Biochemist: The target is a phage head-tail adaptor: MQAGLLTEIISFLRSETVRDTLGGTSEKWIEVLKKRACVRFKSGVRREVNSEILNSFSITITIRYCKDINEKMRIEYENRKYNILSINRDRKQQSTVIEAEVVNE

The binder starts as this nanobody: QVQLQESGGGSVQAGGSLKLSCAASGRTLSRDYMGWFRQAPGQDREFVATINPKGYTFYADSVKGRFTISRDNAKNTGYLQMNSLKPEDTAVYYCAADRVGGYYDEGDFDYWGQGTQVTVSS

Predicted structure:
């Protein structure tokens, strides 16, 4: 993949546990990285489950070779969050290819 | 033209403190990752600290608890407060900025200062 094709910018989020003053805890997603990327959308698949229409939306993301990410992170792109399904690093091509799917929340 | 200019370096005895500044022109730091890296003679450039656009900070283990990164968006300037300095902190310190970035990866930053020398004597 040519570097000039990395025209988008994406964010990587890491979850952190946040403690309130009453001892309760919650999970907060913190942006830890922002990378230039090529984003390719896979064709959306509309599925009907229990009379609901469900958009299954996945993307393939290519960034430069990057060892600082892992599958526990999420991706934010254009106000949508994605769970990372796989990370494939290629030192020969100096690239990292990520498969991700939209977070339904 | 984008310029990043470090200042505040110098010589100090172990246990002392220094505050580095990184003034930016031609680019507004408020939307950037801003970071500090350092390089001792004969060694690779090493991550020190970053601050993201929302103000979250990240530090190398070797400086946690001693260094504080911050920025003043009104002055378009980043800072590195270095306390409890040790001889192994001796290096040229570089600031970096870009819309992309994060901890550990100097390769994401396109804009760099020229560096400021910090020398810590025992």
């Amino acid at each position: 993949m040519q570097a000039g094709l990395l025209t988008e910018i994406i964010s990587f989020l890491r979850s952190e546990t946040v403690r309130d003053t009453l001892g309760g805890t919650s999970e907060k997603w913190i942006e830890v990285l922002k990378k230039r990327a090529c984003v390719r959308f896979k064709s959306g698949v509309r599925r009907e489950v229990n009379s609901e229409i469900l958009n299954s939306f996945s993307i393939t993301i290519t960034i430069r070779y990057c060892k600082d990410i892992n599958e526990k992170m999420r991706i934010e792109y254009e106000n949508r969050k994605y769970n990372i399904l796989s990370i494939n690093r290629d030192r020969k091509q100096q690239s990292t290819v990520i498969e991700a799917e939209v977070v339904n929340e | 033209q984008v310029q990043l200019q470090e200042s505040g370096g110098g010589s100090v005895q172990a246990g002392g403190s220094l505050k580095l500044s990184c003034a930016a022109s031609g680019r507004t730091l408020s939307r950037d990752y801003m970071g500090w890296f350092r390089q001792a003679p004969g060694q690779d450039r090493e991550f020190v600290a970053t601050i993201n656009p929302k103000g979250y900070t990240f530090y190398a283990d070797s400086v946690k608890g001693r260094f504080t990164i911050s920025r003043d968006n009104a002055k378009n300037t980043g800072y590195l407060q270095m306390n409890s300095l040790k001889p192994e902190d001796t290096a040229v310190y570089y600031c970096a900025a870009d819309r992309v970035g994060g901890y550990y990866d100097e390769g994401d930053f396109d804009y760099w200062g020229q560096g400021t020398q910090v020398t810590v004597s025992s």

Where do they meet?

Structural biologist: Mainly along the target's strand from Ile30 to Arg36, which mixes hydrophobic and charged side chains, with its Ile9, Arg64 and Asp68 nearby. All contacts and binding effects here are estimated from computed structures, without experimental testing. Numbering is sequential, not by an antibody scheme, and each candidate is compared with its parent, the best design so far.

Biochemist: What do N52W in CDR2 and G102V in CDR3 do?

Structural biologist: The candidate ranks worse. The binder's Asn52 hydrogen-bonds to the backbone of target Glu31, while its Gly102 grazes target Val32 and Leu33. Larger side chains may crowd the strand, but the candidate cannot be placed reliably.

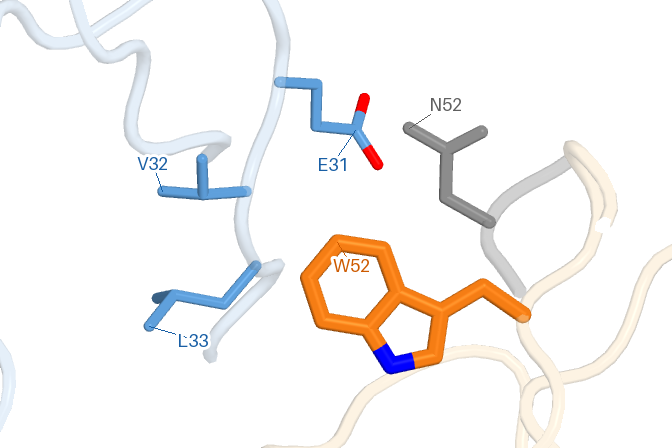
N52W is shown with the old side chain gray, the new one orange, and target Glu31, Val32 and Leu33 blue. In every panel, a dashed line is a polar contact in that particular model; the discussion ignores those that don't recur across predictions.

Biochemist: And V100W with D105E, both in CDR3?

Structural biologist: That is a poorer predicted binder. In the parent, Val100 rests against target Ile9 and Lys34 through Arg36, and Asp105 forms a salt bridge with target Lys35. The new geometry is uncertain, though tryptophan may be too bulky there.

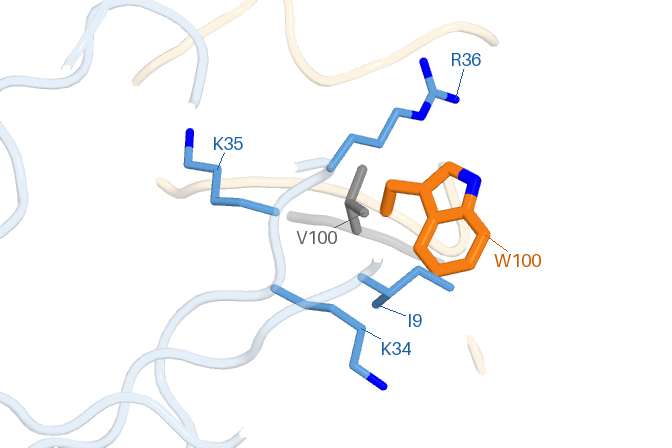
V100W is shown with target Ile9, Lys34, Lys35 and Arg36.

Biochemist: How about Y56W and D110E?

Structural biologist: They rank about level with the parent, which stays. Its Tyr56, in CDR2, hydrogen-bonds to target Lys28 and lies against Ile30; its Asp110, in CDR3, pairs with target Arg36. Aromatic character and charge are conserved, but the model is too uncertain to show whether those contacts survive.

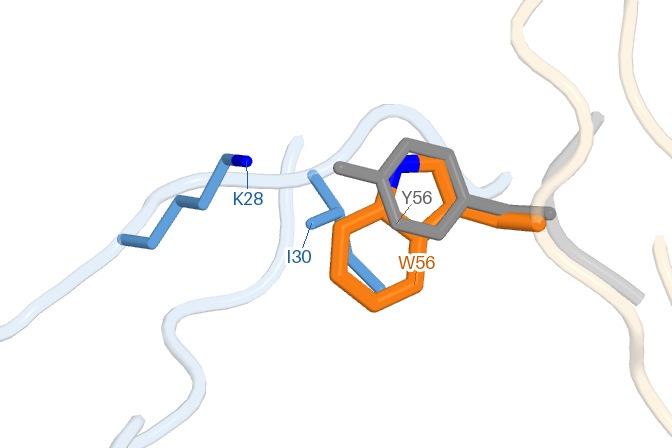
Y56W appears beside target Lys28 and Ile30.

Biochemist: What about D98G and E106L in CDR3?

Structural biologist: They are predicted to improve binding, and both carry forward. The contacts don't explain it: the binder loses Asp98's salt bridge to target Arg36 and Gly107's backbone hydrogen bond to target Arg64. Neither new residue touches the target consistently, nor does the original Glu106.

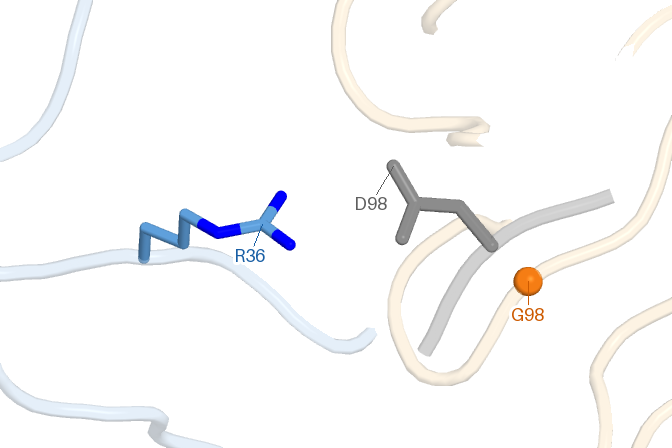
D98G is shown with target Arg36.

Biochemist: How do G102R and D108N fare?

Structural biologist: Far worse in rank, with no dependable binding geometry. The parent's Asp108 forms salt bridges with target Lys35 and Arg64, which neutral asparagine cannot do. Arginine at binder position 102 also adds bulk and positive charge near a basic surface, so either edit could be responsible.

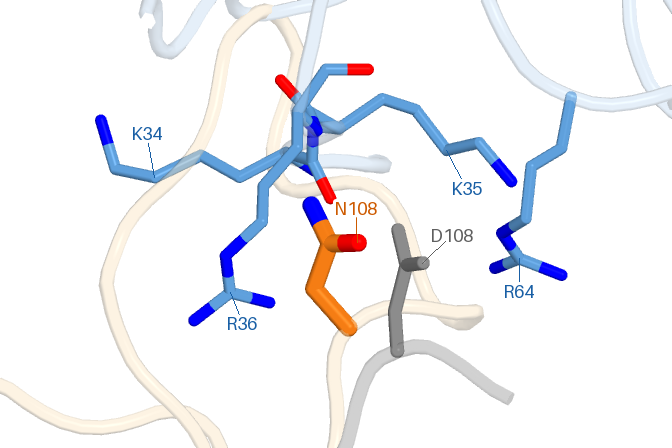
D108N is laid onto the parent's pose near target Lys35 and Arg64.

Biochemist: And V100E with G107W?

Structural biologist: This is a far poorer predicted binder, and its placement is unresolved. The parent's Val100 contacts target Ile9, Lys34 and Arg36, while its Gly107 just brushes target Arg64. A carboxylate may suit the nonpolar parts of those side chains poorly, though I cannot separate that from the tryptophan's effect.

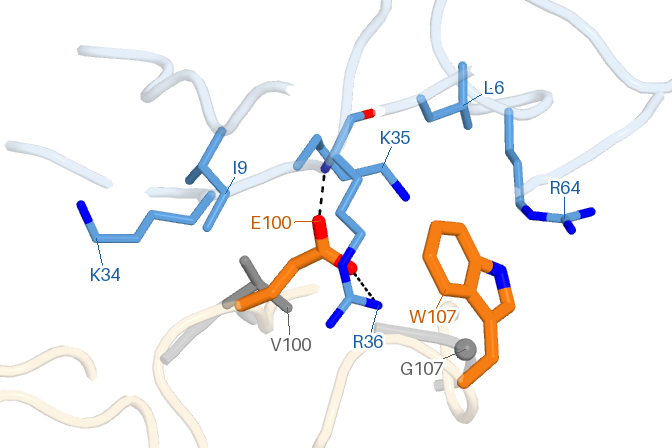
V100E and G107W appear with target Ile9, Lys34, Arg36 and Arg64.

Biochemist: What happens with Y103L and G107A?

Structural biologist: The ranking is essentially unchanged, so neither is kept. In CDR3, Leu103 trades tyrosine's hydrogen bond to target Arg14 for a backbone-to-backbone bond with target Val32, still resting against that valine. The binder's Ala107 grazes target Leu33, and its Phe58 gains contact with target Arg14. These changes may cancel out.

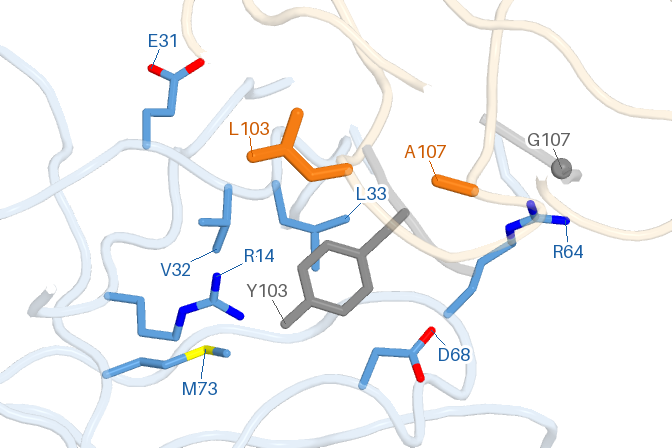
Y103L and G107A are shown with target Arg14, Val32, Leu33 and Arg64.

Biochemist: What about G101V and Y104H?

Structural biologist: They are predicted to impair binding. The parent's Gly101 hydrogen-bonds backbone to backbone with target Lys34, and its Tyr104 leans on target Asp68. Branched valine might hinder that close backbone approach, but the candidate's contacts cannot be assigned, and histidine may contribute.

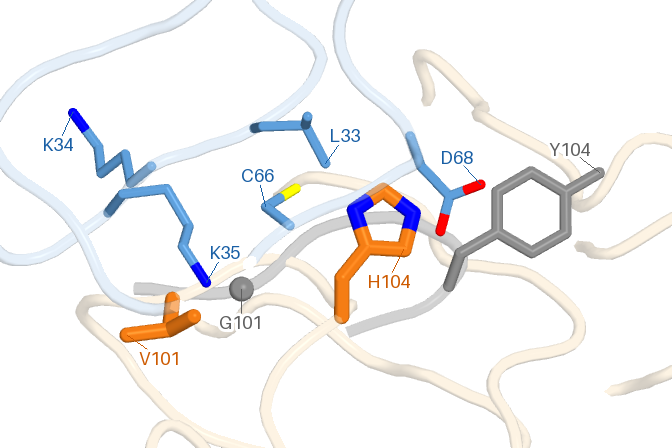
G101V and Y104H appear near target Lys34 and Asp68.

Biochemist: And F58Q with V100T?

Structural biologist: That candidate ranks better and becomes the parent. In CDR2, Gln58 replaces phenylalanine's nonpolar contact with target Val32 with a hydrogen bond to its backbone. The binder's Thr100, similar in shape to valine, keeps target Ile9 and Lys34 and exchanges Arg36 for Lys35. Its Tyr103 now meets target Asp68 and its Gly107 regains the bond to target Arg64, while its Arg99 loosens from target Ile9. Neither edit can be credited alone.

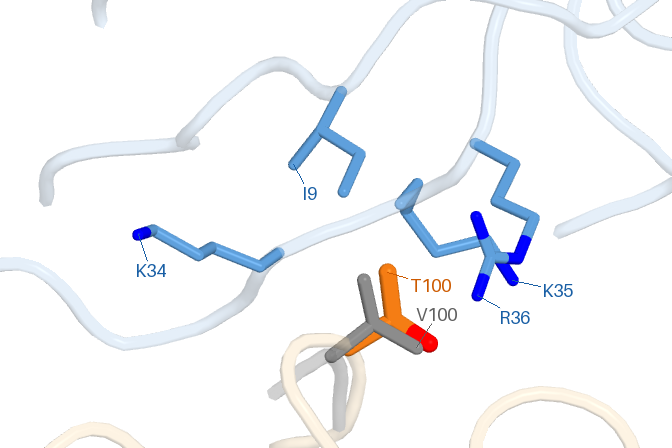
V100T is shown with target Ile9, Lys34, Lys35 and Arg36.

Biochemist: How do R99H and T100A compare?

Structural biologist: The pair is inferior by the score. The binder's His99 settles against target Ile9, which arginine only skims, but its Ala100 keeps just target Lys34, losing Ile9 and Lys35. Alanine may be too small to cover that patch.

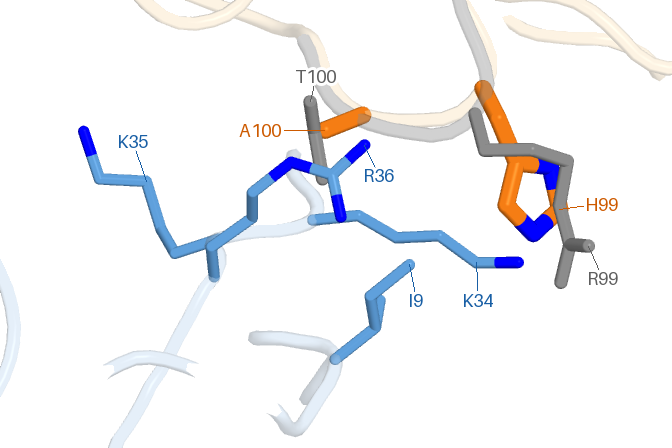
T100A and R99H appear with target Ile9, Lys34 and Lys35.

Biochemist: What does Y33L do, in CDR1?

Structural biologist: It ranks far worse. The parent's Tyr33 lies along target Glu31 through Lys34, hydrogen-bonding to Glu31 and the Leu33 backbone. Leucine has neither the broad ring nor the hydroxyl, which probably explains why no convincing complex emerges.

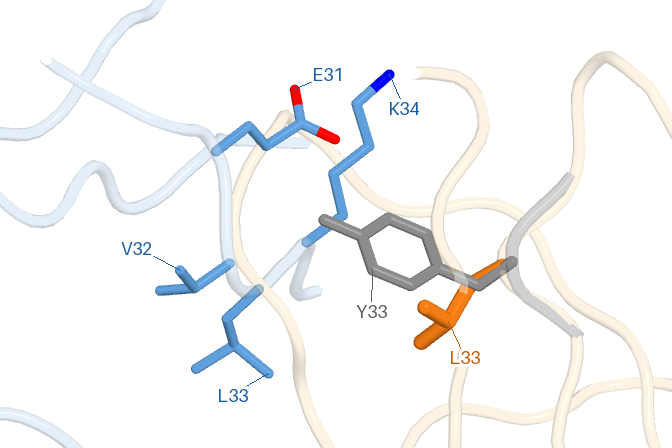
Y33L is laid onto the parent's pose beside target Glu31 through Lys34.

Biochemist: And M34I with R99L?

Structural biologist: They give a better predicted binder, and both are kept. The binder's Leu99 sits against target Ile9, where arginine only brushes Ile9 and Lys34, a plausible hydrophobic gain. Position 34 in CDR1 makes no consistent target contact with either side chain, though it could act indirectly.

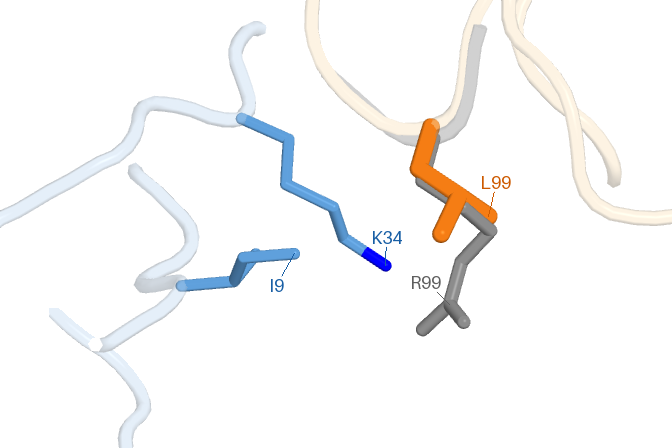
R99L is shown with target Ile9 and Lys34.

Biochemist: What about G107Y?

Structural biologist: Predicted binding hardly changes, and glycine stays. Both residues hydrogen-bond to target Arg64 through the binder's backbone, so the added ring apparently offers little.

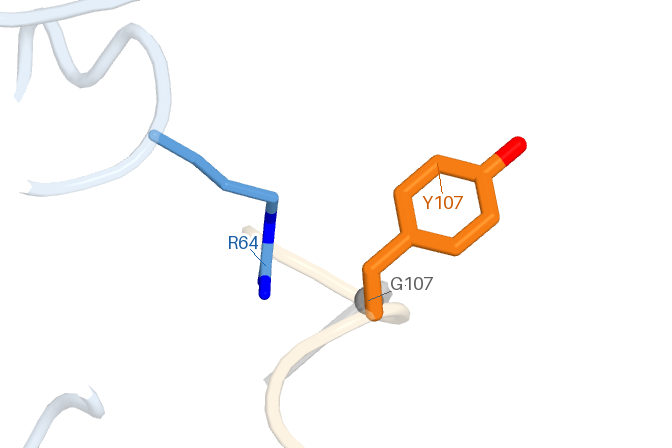
G107Y appears beside target Arg64.

Biochemist: How do T100D and Y104W fare?

Structural biologist: They are predicted to impair binding greatly, leaving no trustworthy arrangement. The parent's Thr100 contacts target Lys34 through Arg36, and its Tyr104 meets target Asp68. As with glutamate, an acid at binder position 100 seems unwelcome despite the basic neighbors, but both of those candidates also introduce a tryptophan.

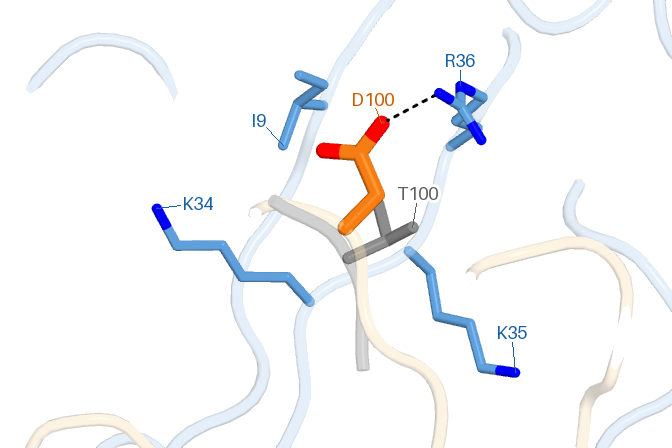
T100D is shown with target Ile9, Lys34, Lys35 and Arg36.

Biochemist: And Y103P?

Structural biologist: It ranks far better and carries forward. The binder gives up tyrosine's contact with target Asp68, and proline only skims target Val32 and Leu33, while binder Gln58 gains side-chain contact with Val32. That hardly explains so large a gain. Proline restricts the backbone, so it may hold CDR3 in a favorable shape.

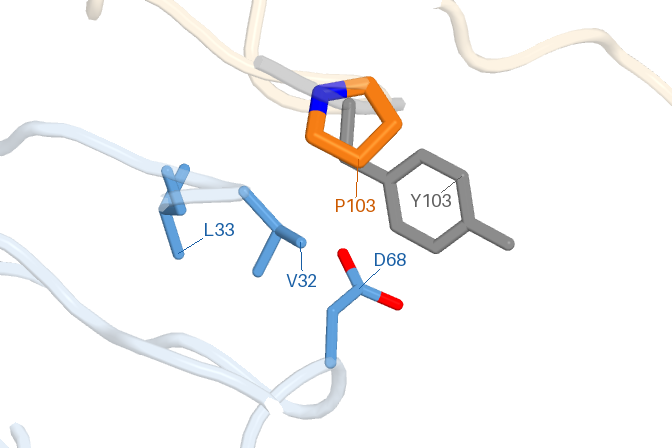
Y103P appears with target Val32, Leu33 and Asp68.

Biochemist: What happens with Y33K and D105S?

Structural biologist: The candidate is far inferior by the score and cannot be positioned with confidence. It removes the Tyr33 ring and hydroxyl that engage the target strand, and the Asp105 charge that now pairs with target Lys35 and Arg64. Tyrosine's loss could suffice, judging by Y33L, but serine may add to the cost.

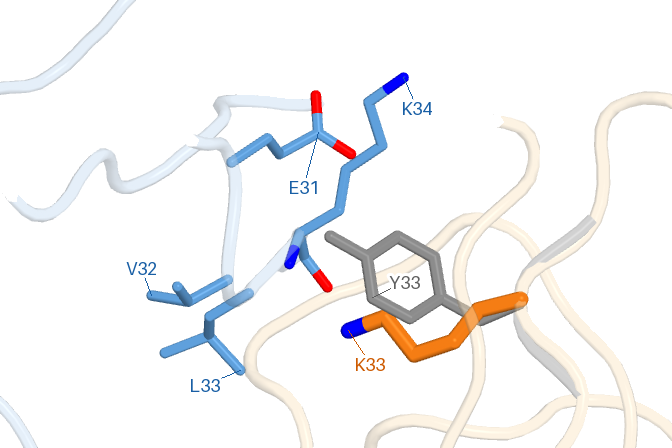
Y33K is laid onto the parent's pose along target Glu31 through Lys34.

Biochemist: How about P103L with D108G?

Structural biologist: That is a much poorer predicted binder. Its Leu103 contacts target Val32 and bonds to that backbone, but its Gly108 loses aspartate's salt bridges to target Lys35 and Arg64. Hydrogen bonds in CDR2 also shift: Tyr56 switches from target Glu16 to Lys28, and Gln58 from target Val32 to Arg14. Lost charge pairing and a looser loop are both plausible causes.

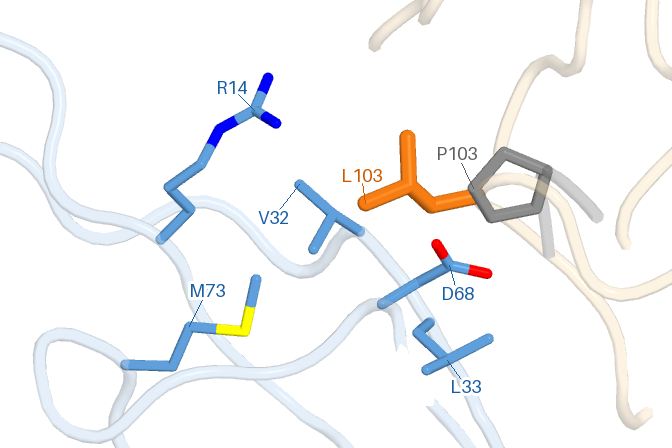
P103L is shown with target Arg14, Val32, Leu33 and Asp68.

Biochemist: And Q58L with T100V?

Structural biologist: They rank far worse. The binder's Leu58 touches target Leu33 but lacks glutamine's hydrogen bond to the Val32 backbone, and its Val100 exchanges target Lys35 for Arg36. Among other shifts, binder Tyr56 loses its bond to target Glu16, and binder Tyr104 moves from target Asp68 to Lys67. Polar groups seem useful at one or both edited positions.

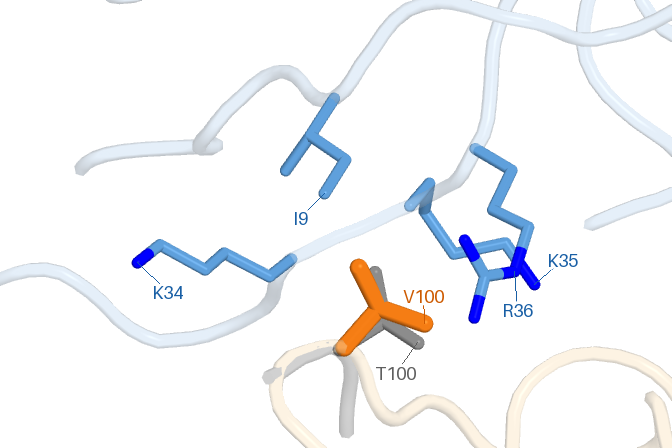
T100V appears with target Ile9, Lys34, Lys35 and Arg36.

Biochemist: Which design comes out best overall?

Structural biologist: The one carrying M34I, F58Q, D98G, R99L, V100T, Y103P and E106L. It ranks far better than the start, with a confidently predicted interface. Its sequence is: QVQLQESGGGSVQAGGSLKLSCAASGRTLSRDYIGWFRQAPGQDREFVATINPKGYTQYADSVKGRFTISRDNAKNTGYLQMNSLKPEDTAVYYCAAGLTGGPYDLGDFDYWGQGTQVTVSS

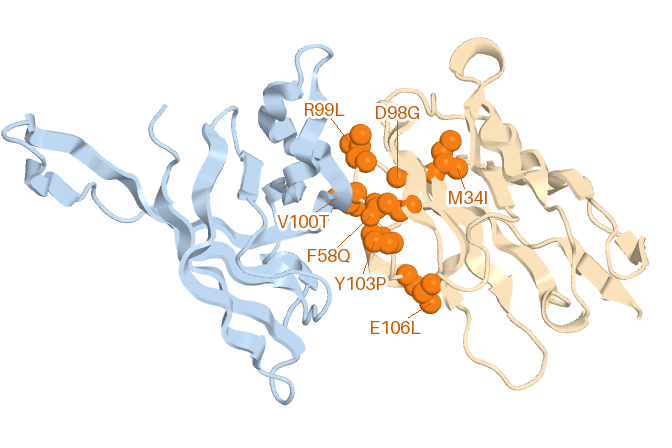
The whole complex shows the target pale blue, the binder pale orange, and side chains that differ from the start as orange spheres.

Biochemist: So what does this target want from a binder?

Structural biologist: The predictions favor a binder that covers the target strand and hydrogen-bonds to its backbone. The binder's Tyr33 does both and is best retained. Its Asn52, Gln58 and Gly101 bond to the backbone of target Glu31, Val32 and Lys34 respectively, while its Tyr56 lies over target Glu16, Ile30 and Val32.

In CDR3, they favor hydrophobic Leu99 and compact, uncharged Thr100 beside target Ile9, proline at 103, and Tyr104 against target Asp68. Acids at binder positions 105 and 108 pair with target Lys35 and Arg64, and one at 110 with target Arg36, whereas the acid at 98 is dispensable. Binder position 107 bonds through its backbone and tolerates tyrosine.

The predictions most clearly disfavor replacing the binder's Tyr33. They also argue against removing the charge at 108, putting acids or very large or small side chains at 100, and enlarging 52, 101 or 102, though those cautions rest on paired edits.